# Editing a minibinder against a bacterial DNA methyltransferase

Our target was a bacterial site-specific DNA-methyltransferase (adenine-specific).

Target sequence: MNYPGGKGGVYHKLINLMPPHEIYIEAHLGGGAVMRHKYPAKRNIGIEIDSEVIQMWNDKKAIDFELIHDDAINFLRSYEFTGKELVYCDPPYLRETRKTYARIYKYEYTLEQHIKLLEVIKSLPCMVMISGYESKLYTVSLTEWHSHSYKAGCHHGVATEWVWMNYPPPVELHDYRHLGNGFRERERIRKKSNRWVAKLKSMPVLERQALLSAIHATREQNE

Starting binder sequence: QYEWRPPSRLSRRARKRQREQLREMLAEYERKQERLKRDGKASRAEKEEVARIVEKLRRMLRKA

Co-folded model of the target and the binder:
């Protein structure tokens, strides 16, 4: 499931920027690192143009999302949006922003295709997230969007990747399982959570429910 | 509760900066288009691609 340009090392950074959503659309599925690691929405749709990638997914048994063999731009133009979606786009990067090495993507986007994608996603009536390297095209086209950058490993060290979102930084997440800056912090948070869950499971049932009710009330006061 | 709303419209100053950056991009591609005309050996496909990009950038600038 590892394809060039996949998010295998950084999917947690993207997931930590996703508010709650009912429908998740991954427009450039590839190996599906985000789809596979993200807590599923009620409906999950993965779009992939490359028939070889589609075949790899079909060879897997028990795919738990809707796999669609289509061009991302075509799909986004034809899909009937309800407003409850989060669309994640990870198009092949612009040629002028890519590090110098052999071509890796079979279906690389031209500048024209990037412009067309940008035109489409700016028209969508829902949450959209798009990742890529910094470029003048994206910076100018998405000036009114929120942006965030992060470091990602590459063949020759560390590269800066960007993500643009047409929604503000989330104050609640769809998936809290990947919190933490770096592996050690994520492990610390996970271990702490596991310890509390174990304590809760060992309580008499009414005591546990009383504690959960008190905790829940604290969250509502902070709204 | 998590109702999406579109991003705020850009301020007048931010729109001026956006238009300026679009003009710079357009100028770059117009120069590339001119170089391809002078080249004489540039493929028809390459010339057509650059022409389409120039038109798309012009359209973006008109909307900005």
């Amino acid at each position: 499931m590892n394809y060039p340009g996949g998010k295998g090392g950084v999917y947690h950074k993207l997931i930590n920027l996703m508010p709650p959503h009912e429908i998740y659309i991954e427009a450039h599925l590839g190996g599906g690192a985000v789809m596979r690691h993200k807590y599923p929405a009620k409906r999950n749709i993965g779009i992939e143009i490359d028939s070889e990638v589609i075949q790899m997914w079909n060879d897997k048994k028990a795919i738990d999302f809707e796999l669609i063999h289509d061009d991302a731009i075509n799909f986004l133009r034809s899909y009937e949006f309800t407003g409850k979606e989060l669309v994640y786009c990870d198009p092949p990067y612009l040629r002028e922003t890519r590090k110098t090495y052999a071509r890796i993507y079979k279906y690389e986007y031209t500048l024209e295709q990037h412009i067309k994608l940008l035109e489409v996603i700016k028209s969508l009536p829902c949450m959209v997230m798009i990742s890529g390297y910094e470029s003048k095209l994206y910076t100018v086209s998405l000036t009114e969007w929120h942006s965030h950058s992060y470091k990602a490993g590459c063949h020759h060290g560390v590269a800066t990747e960007w993500v643009w979102m047409n929604y503000p930084p989330p104050v609640e997440l769809h998936d809290y399982r990947h919190l933490g800056n770096g592996f050690r912090e994520r492990e610390r948070i996970r271990k702490k959570s596991n310890r509390w869950v174990a304590k809760l499971k060992s309580m008499p049932v009414l005591e546990r429910q009383a504690l959960l009710s008190a905790i829940h009330a604290t969250r509502e006061q902070n709204e | 509760q998590y109702e999406w709303r579109p991003p705020s419209r850009l301020s007048r100053r931010a729109r001026k900066r956006q238009r300026e950056q679009l003009r710079e991009m357009l100028a770059e591609y117009e120069r590339k288009q001119e170089r391809l005309k002078r080249d004489g050996k540039a493929s028809r496909a390459e010339k057509e691609e650059v022409a389409r990009i120039v038109e798309k950038l012009r359209r973006m600038l008109r909307k900005a």

All structures and binding outcomes here were computed, and none was measured in an experiment.

## E24W

The model suggested that E24W left affinity for the target far lower than in the starting design, our first reference. In the binder's first helix, E24 had only grazed the target's K136, and with tryptophan there the binder could not be placed reliably. Perhaps a bulky, neutral ring suited that lysine's surroundings less than an acid did, but so light a contact hardly explained so large a loss.

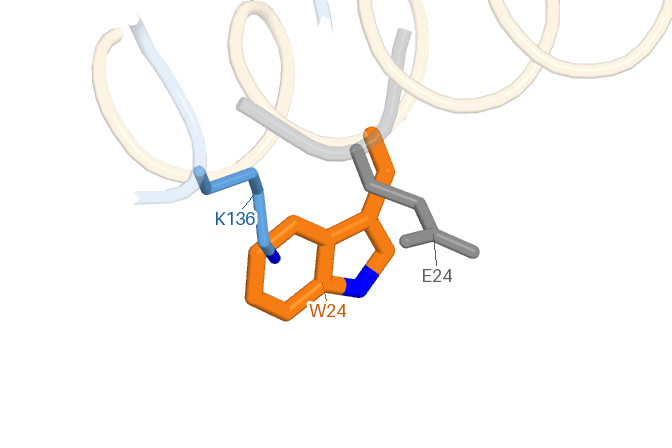
E24W laid onto the earlier design's pose near target K136, with the old side chain in gray, the new one in orange and the target in blue. Throughout, dashed lines are the polar contacts of just the one model drawn; a bond that most other predictions lack is treated as absent in the text.

## M25D

It seemed from the prediction that the M25D variant bound much less strongly than the reference. One step along the helix, M25 had rested against the target's K136 and L137, whereas the variant had no dependable binding position. Aspartate is short and charged, so it was probably a poor partner for a leucine and the hydrocarbon stem of a lysine.

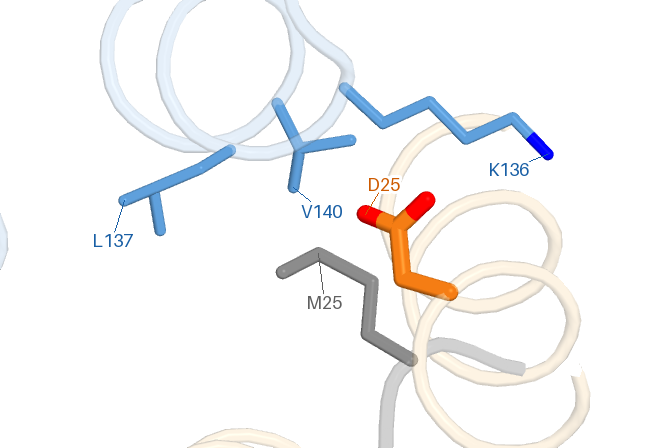
M25D with target residues K136, L137 and V140.

## I53W

A note on I53W: predicted binding went down sharply. We had now crossed to the binder's second helix, where I53 had leaned on the target's L111. With tryptophan, no convincing complex emerged. Both side chains are hydrophobic, so the likely trouble was the size or shape of the ring.

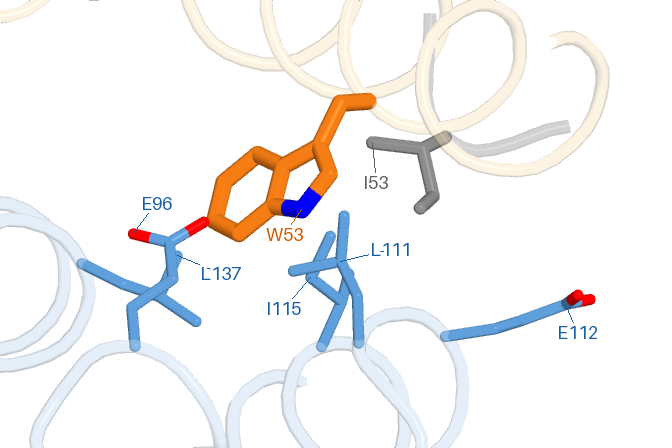
I53W with target residues including L111, E112 and I115.

## E49R/L57A

Here E49R/L57A greatly lowered predicted binding. In the second helix, E49 had just brushed the target's T110, and L57 had made no lasting contact. The variant's placement was uncertain. Reversing a charge could have mattered, as could removing a leucine that perhaps supported the binder's fold, and we could not separate the two.

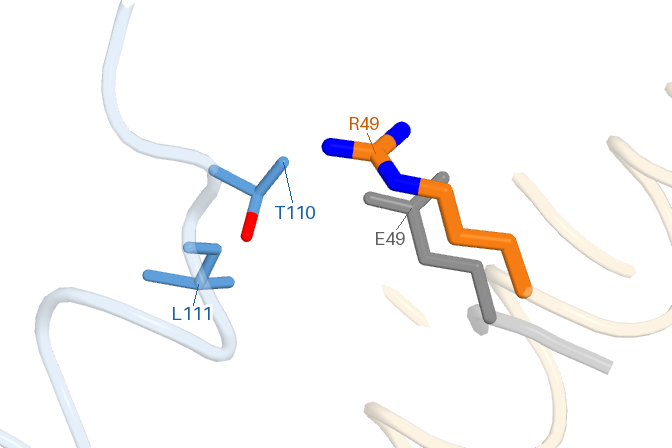
The E49R edit with target residues T110 and L111.

## R5H

The model suggested that R5H left affinity about where it was, so the starting design remained the reference. In the binder's N-terminal loop, arginine and histidine alike only skimmed the target's N166. Apparently neither side chain contributed much to the interface.

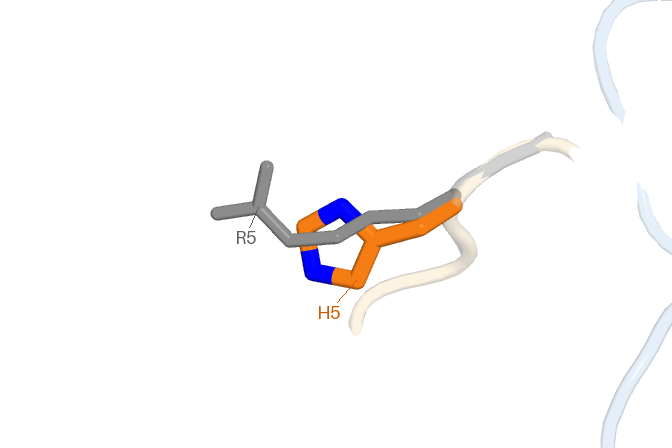
R5H, with no target residue near enough to be drawn.

## E49L

The E49L variant appeared, in the model, to bind less strongly than the reference. The glancing contact between the binder's E49 and the target's T110 gave way to a complex too uncertain to read. A position at the rim of an interface may prefer a side chain that is comfortable in water, although the contacts did not establish that.

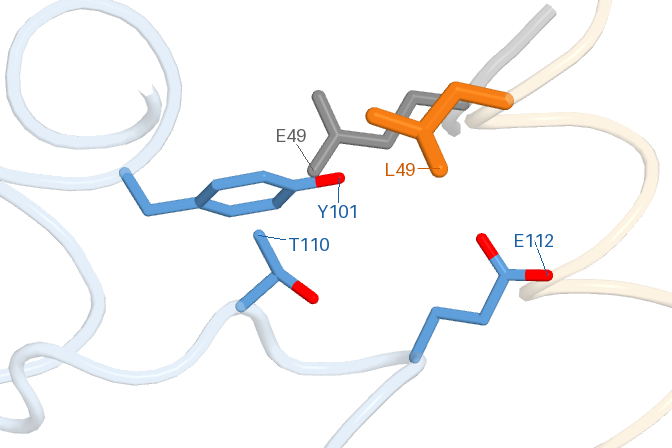
E49L with target residues Y101, T110 and E112.

## Y2E/K63Y

With Y2E/K63Y, predicted binding went down. The binder's Y2, in the loop, had lain against the target's P19, P20 and E172, and glutamate kept none of those contacts. Position 63, at the end of the second helix, had no steady partner before or after. It was tempting to blame the lost ring, but the cause could also have been the new negative charge or the replacement of K63.

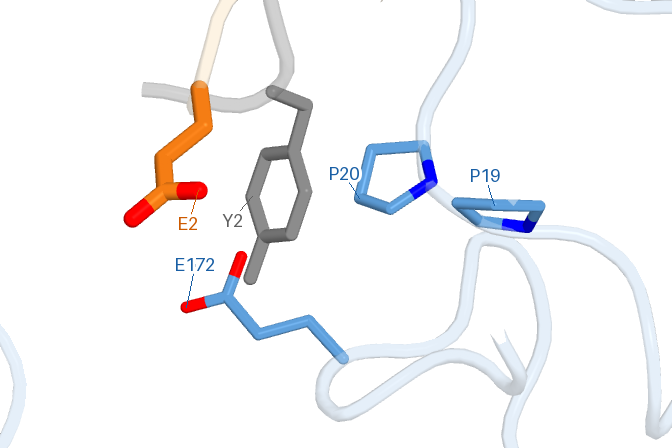
The Y2E edit with target residues P19, P20 and E172.

## L22H

Here L22H lowered computed binding a great deal. L22, in the binder's first helix, had sat against the target's V140, and with histidine the model could not settle on a complex. Valine offers a purely nonpolar side chain, which plausibly matched leucine better than a flat, polar ring.

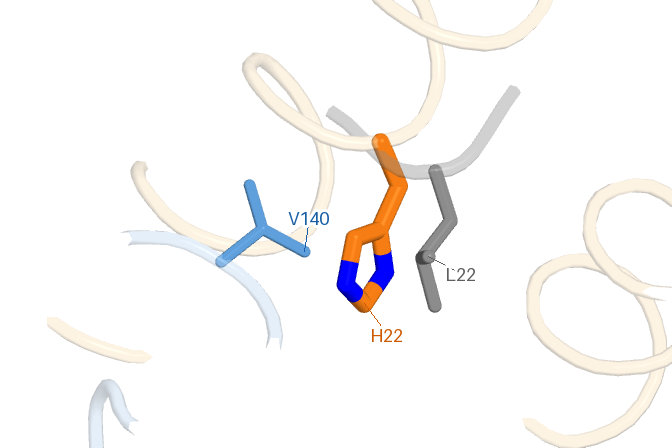
L22H with target residue V140.

## Y2F

The model suggested that Y2F left affinity essentially unchanged, and we still had our original reference. Tyrosine had touched the target's P19, P20 and E172, while phenylalanine touched P19 and M127. The contacts shifted at no evident cost, which implied that the hydroxyl was dispensable.

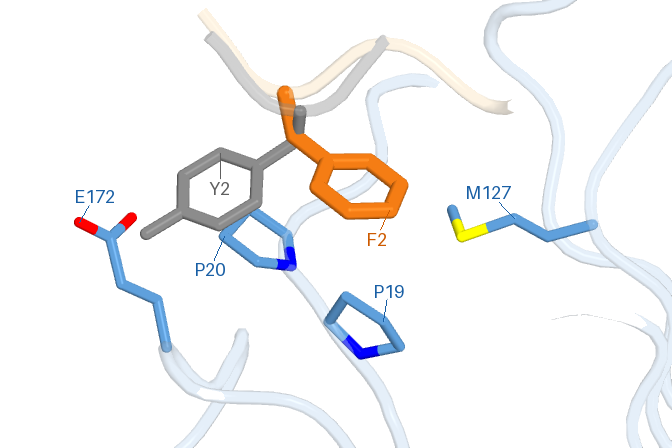
Y2F with target residues P19, P20, M127 and E172.

## Y29Q

It seemed from the prediction that the Y29Q variant bound far more strongly than the reference. Y29, in the binder's first helix, had pressed on the target's L111, and glutamine scarcely reached it. So where were the new contacts? They lay along the second helix, where the binder's I53 met the target's E112, K56 met K116, and L57 met I115.

One reading was that the bulky tyrosine had held that helix away from the target, and that a slimmer, flexible side chain let it settle. Y29Q was carried forward as the new reference.

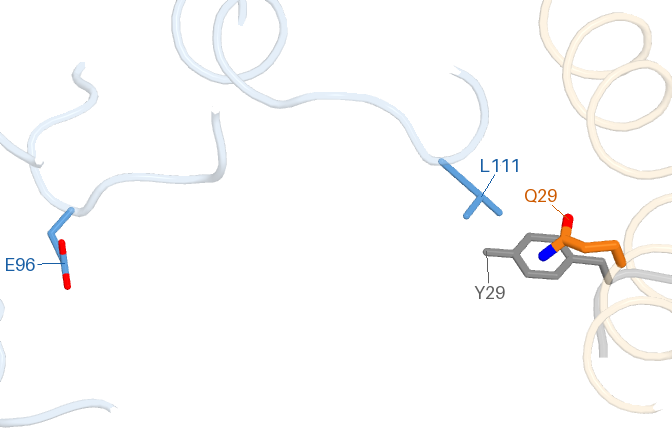
Y29Q with target residues E96 and L111.

## I53K

A note on I53K: modelled binding fell steeply. In the reference, the binder's I53 had nestled against the target's L111 and E112, but the lysine variant could not be positioned with confidence. You might have expected lysine to pair with E112. Taken with I53W, however, the result suggested a site for a compact hydrophobic side chain, with little tolerance for bulk or charge.

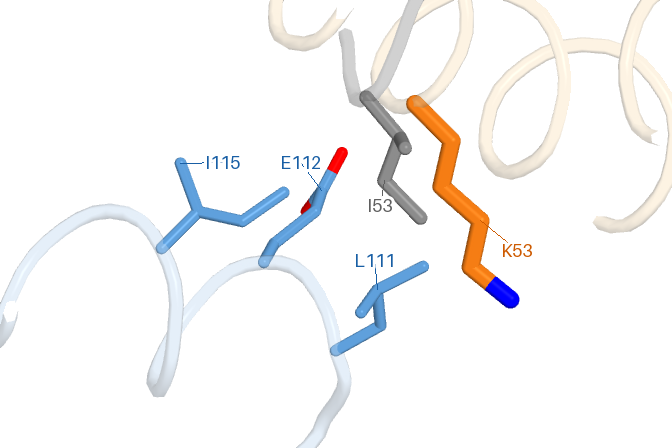
I53K with target residues L111, E112 and I115.

## Q21G/M25L

Here Q21G/M25L raised predicted binding. In the first helix, Q21 had rested on the target's V140, while glycine only grazed K136 and V140. M25 had been touching the target's K136, L137 and V140, and leucine kept K136 and L137. Meanwhile, the binder's Q18 gained packing against V140.

Leucine preserved the nonpolar character that aspartate had removed, and trimming these side chains may have let the helix seat differently. Neither edit was tried alone, so the credit belonged to the pair. Both joined Y29Q in the reference.

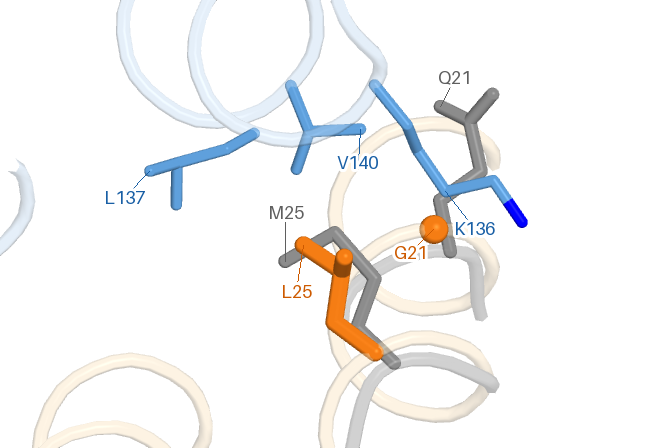
Q21G/M25L with target residues K136, L137 and V140.

## K56L

The model suggested that K56L left affinity higher than before. At this position in the second helix, lysine and leucine both lay against the target's I115 and K116. Leucine probably offered I115 a better hydrophobic partner while removing a positive charge beside K116.

Contacts also appeared elsewhere: the binder's Y2 touched the target's P20, Q18 formed a hydrogen bond to E144, and K63 made a salt bridge with E119. The reference now took on K56L as well.

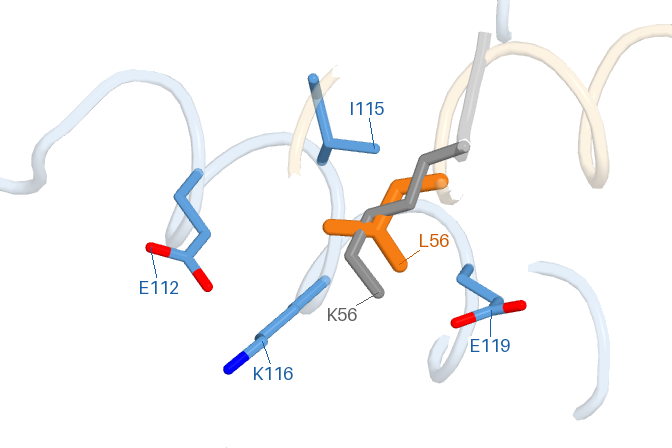
K56L with target residues E112, I115, K116 and E119.

## L56R/L57R

The L56R/L57R variant appeared, in the model, to bind far less strongly than the reference. The binder's R56 still lay against the target's I115 and K116 and even formed a salt bridge with E119, but it brought positive charge close to the target's R77 and K116. The binder's L57 had rested on I115, whereas R57 merely skimmed the target's L111, I115 and L137.

Elsewhere, the binder's L25 gained contact with V140, Q18 lost its packing there, and K63 lost its bridge to E119. Together, the arginines probably put too much charge on a hydrophobic patch, though their separate shares were unknown.

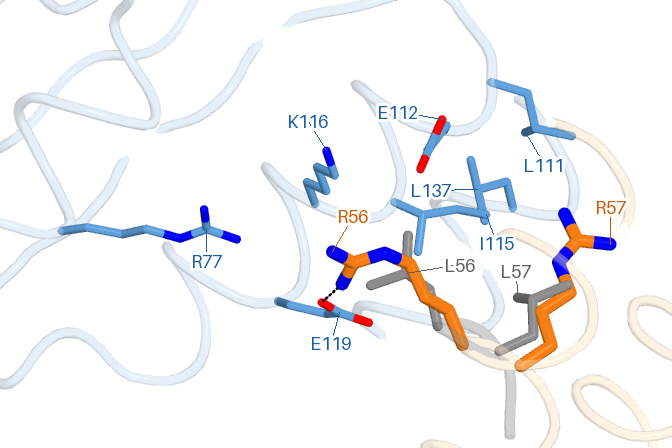
L56R/L57R with target residues including R77, I115, K116 and E119.

## L57W

With L57W, predicted binding went down. Tryptophan kept leucine's contact with the target's I115 and reached on to L137. At the same time, the binder's L25 lost L137 and picked up V140. The large ring may have crowded L25 off its partner, so that an added contact came at a neighbour's expense.

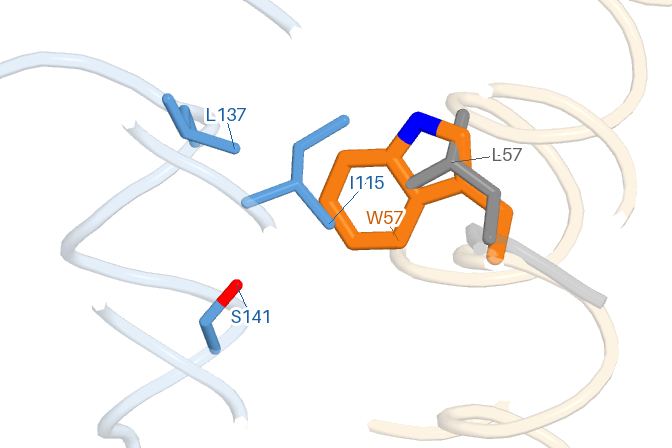
L57W with target residues I115, L137 and S141.

## Y2R

Here Y2R kept computed binding roughly steady, and the reference was retained. The binder's Y2 had been lying against the target's P19, P20 and M127, while arginine found no lasting partner. Those contacts therefore seemed to matter little, which also made the lost ring an unlikely sole explanation for Y2E/K63Y.

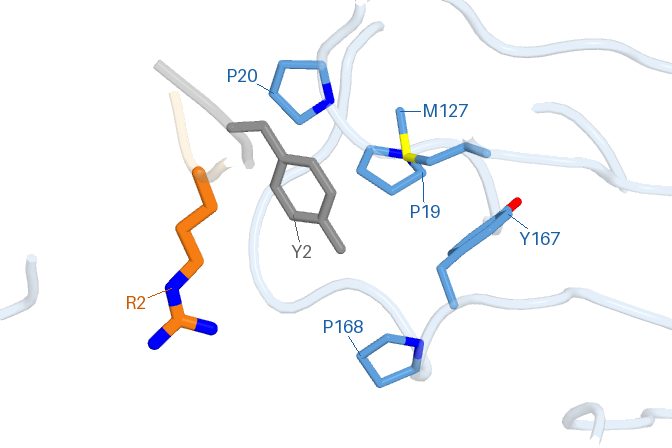
Y2R with target residues including P19, P20 and M127.

## Q21G/M25L/Y29Q/K56L

The best design overall carried Q21G/M25L/Y29Q/K56L. Its interface was modelled with confidence, and it was predicted to bind far better than the starting design.

Final sequence: QYEWRPPSRLSRRARKRQREGLRELLAEQERKQERLKRDGKASRAEKEEVARIVELLRRMLRKA

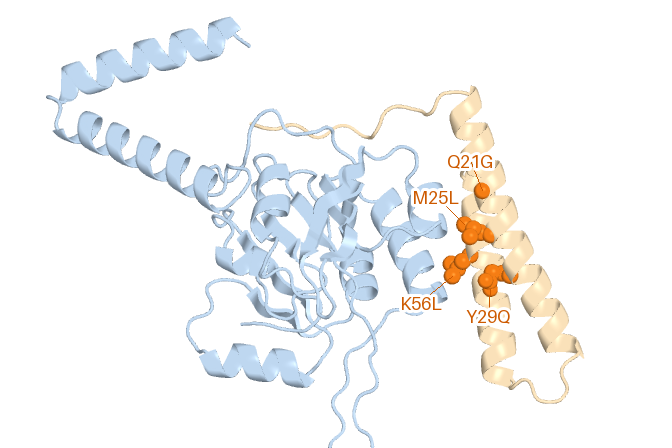
The whole final complex, with the target in pale blue, the binder in pale orange and the side chains that differ from the start as orange spheres.

So what did this target want from a binder? The predictions favored medium-sized hydrophobic side chains on both helices. On the first, L22 and L25 covered the target's K136, L137 and V140. On the second, I53, L56 and L57 covered the target's L111, E112, I115 and K116. Glutamine was preferred over tyrosine at binder position 29, and glycine at 21 was favored in company with L25.

Polar contacts surrounded that core. The binder's Q18 formed hydrogen bonds to the target's E144 and the backbone of V140, while salt bridges joined binder E24 to target K136, R52 to E112, and both R59 and K63 to E119. In the loop, the binder's W4 lay against P125, C126 and M127 and hydrogen-bonded to N166, with P7 and L10 resting around the target's E144. Those three loop residues were never edited, so their importance remained untested, whereas positions 2 and 5 tolerated the single edits tried.

The predictions argued against tryptophan at binder positions 24, 53 and 57, against leucine in place of E49, and against the charged or polar replacements tried at 22, 25, 53 and the 56/57 pair. They favored a compact, nonpolar core with complementary charges around its edge.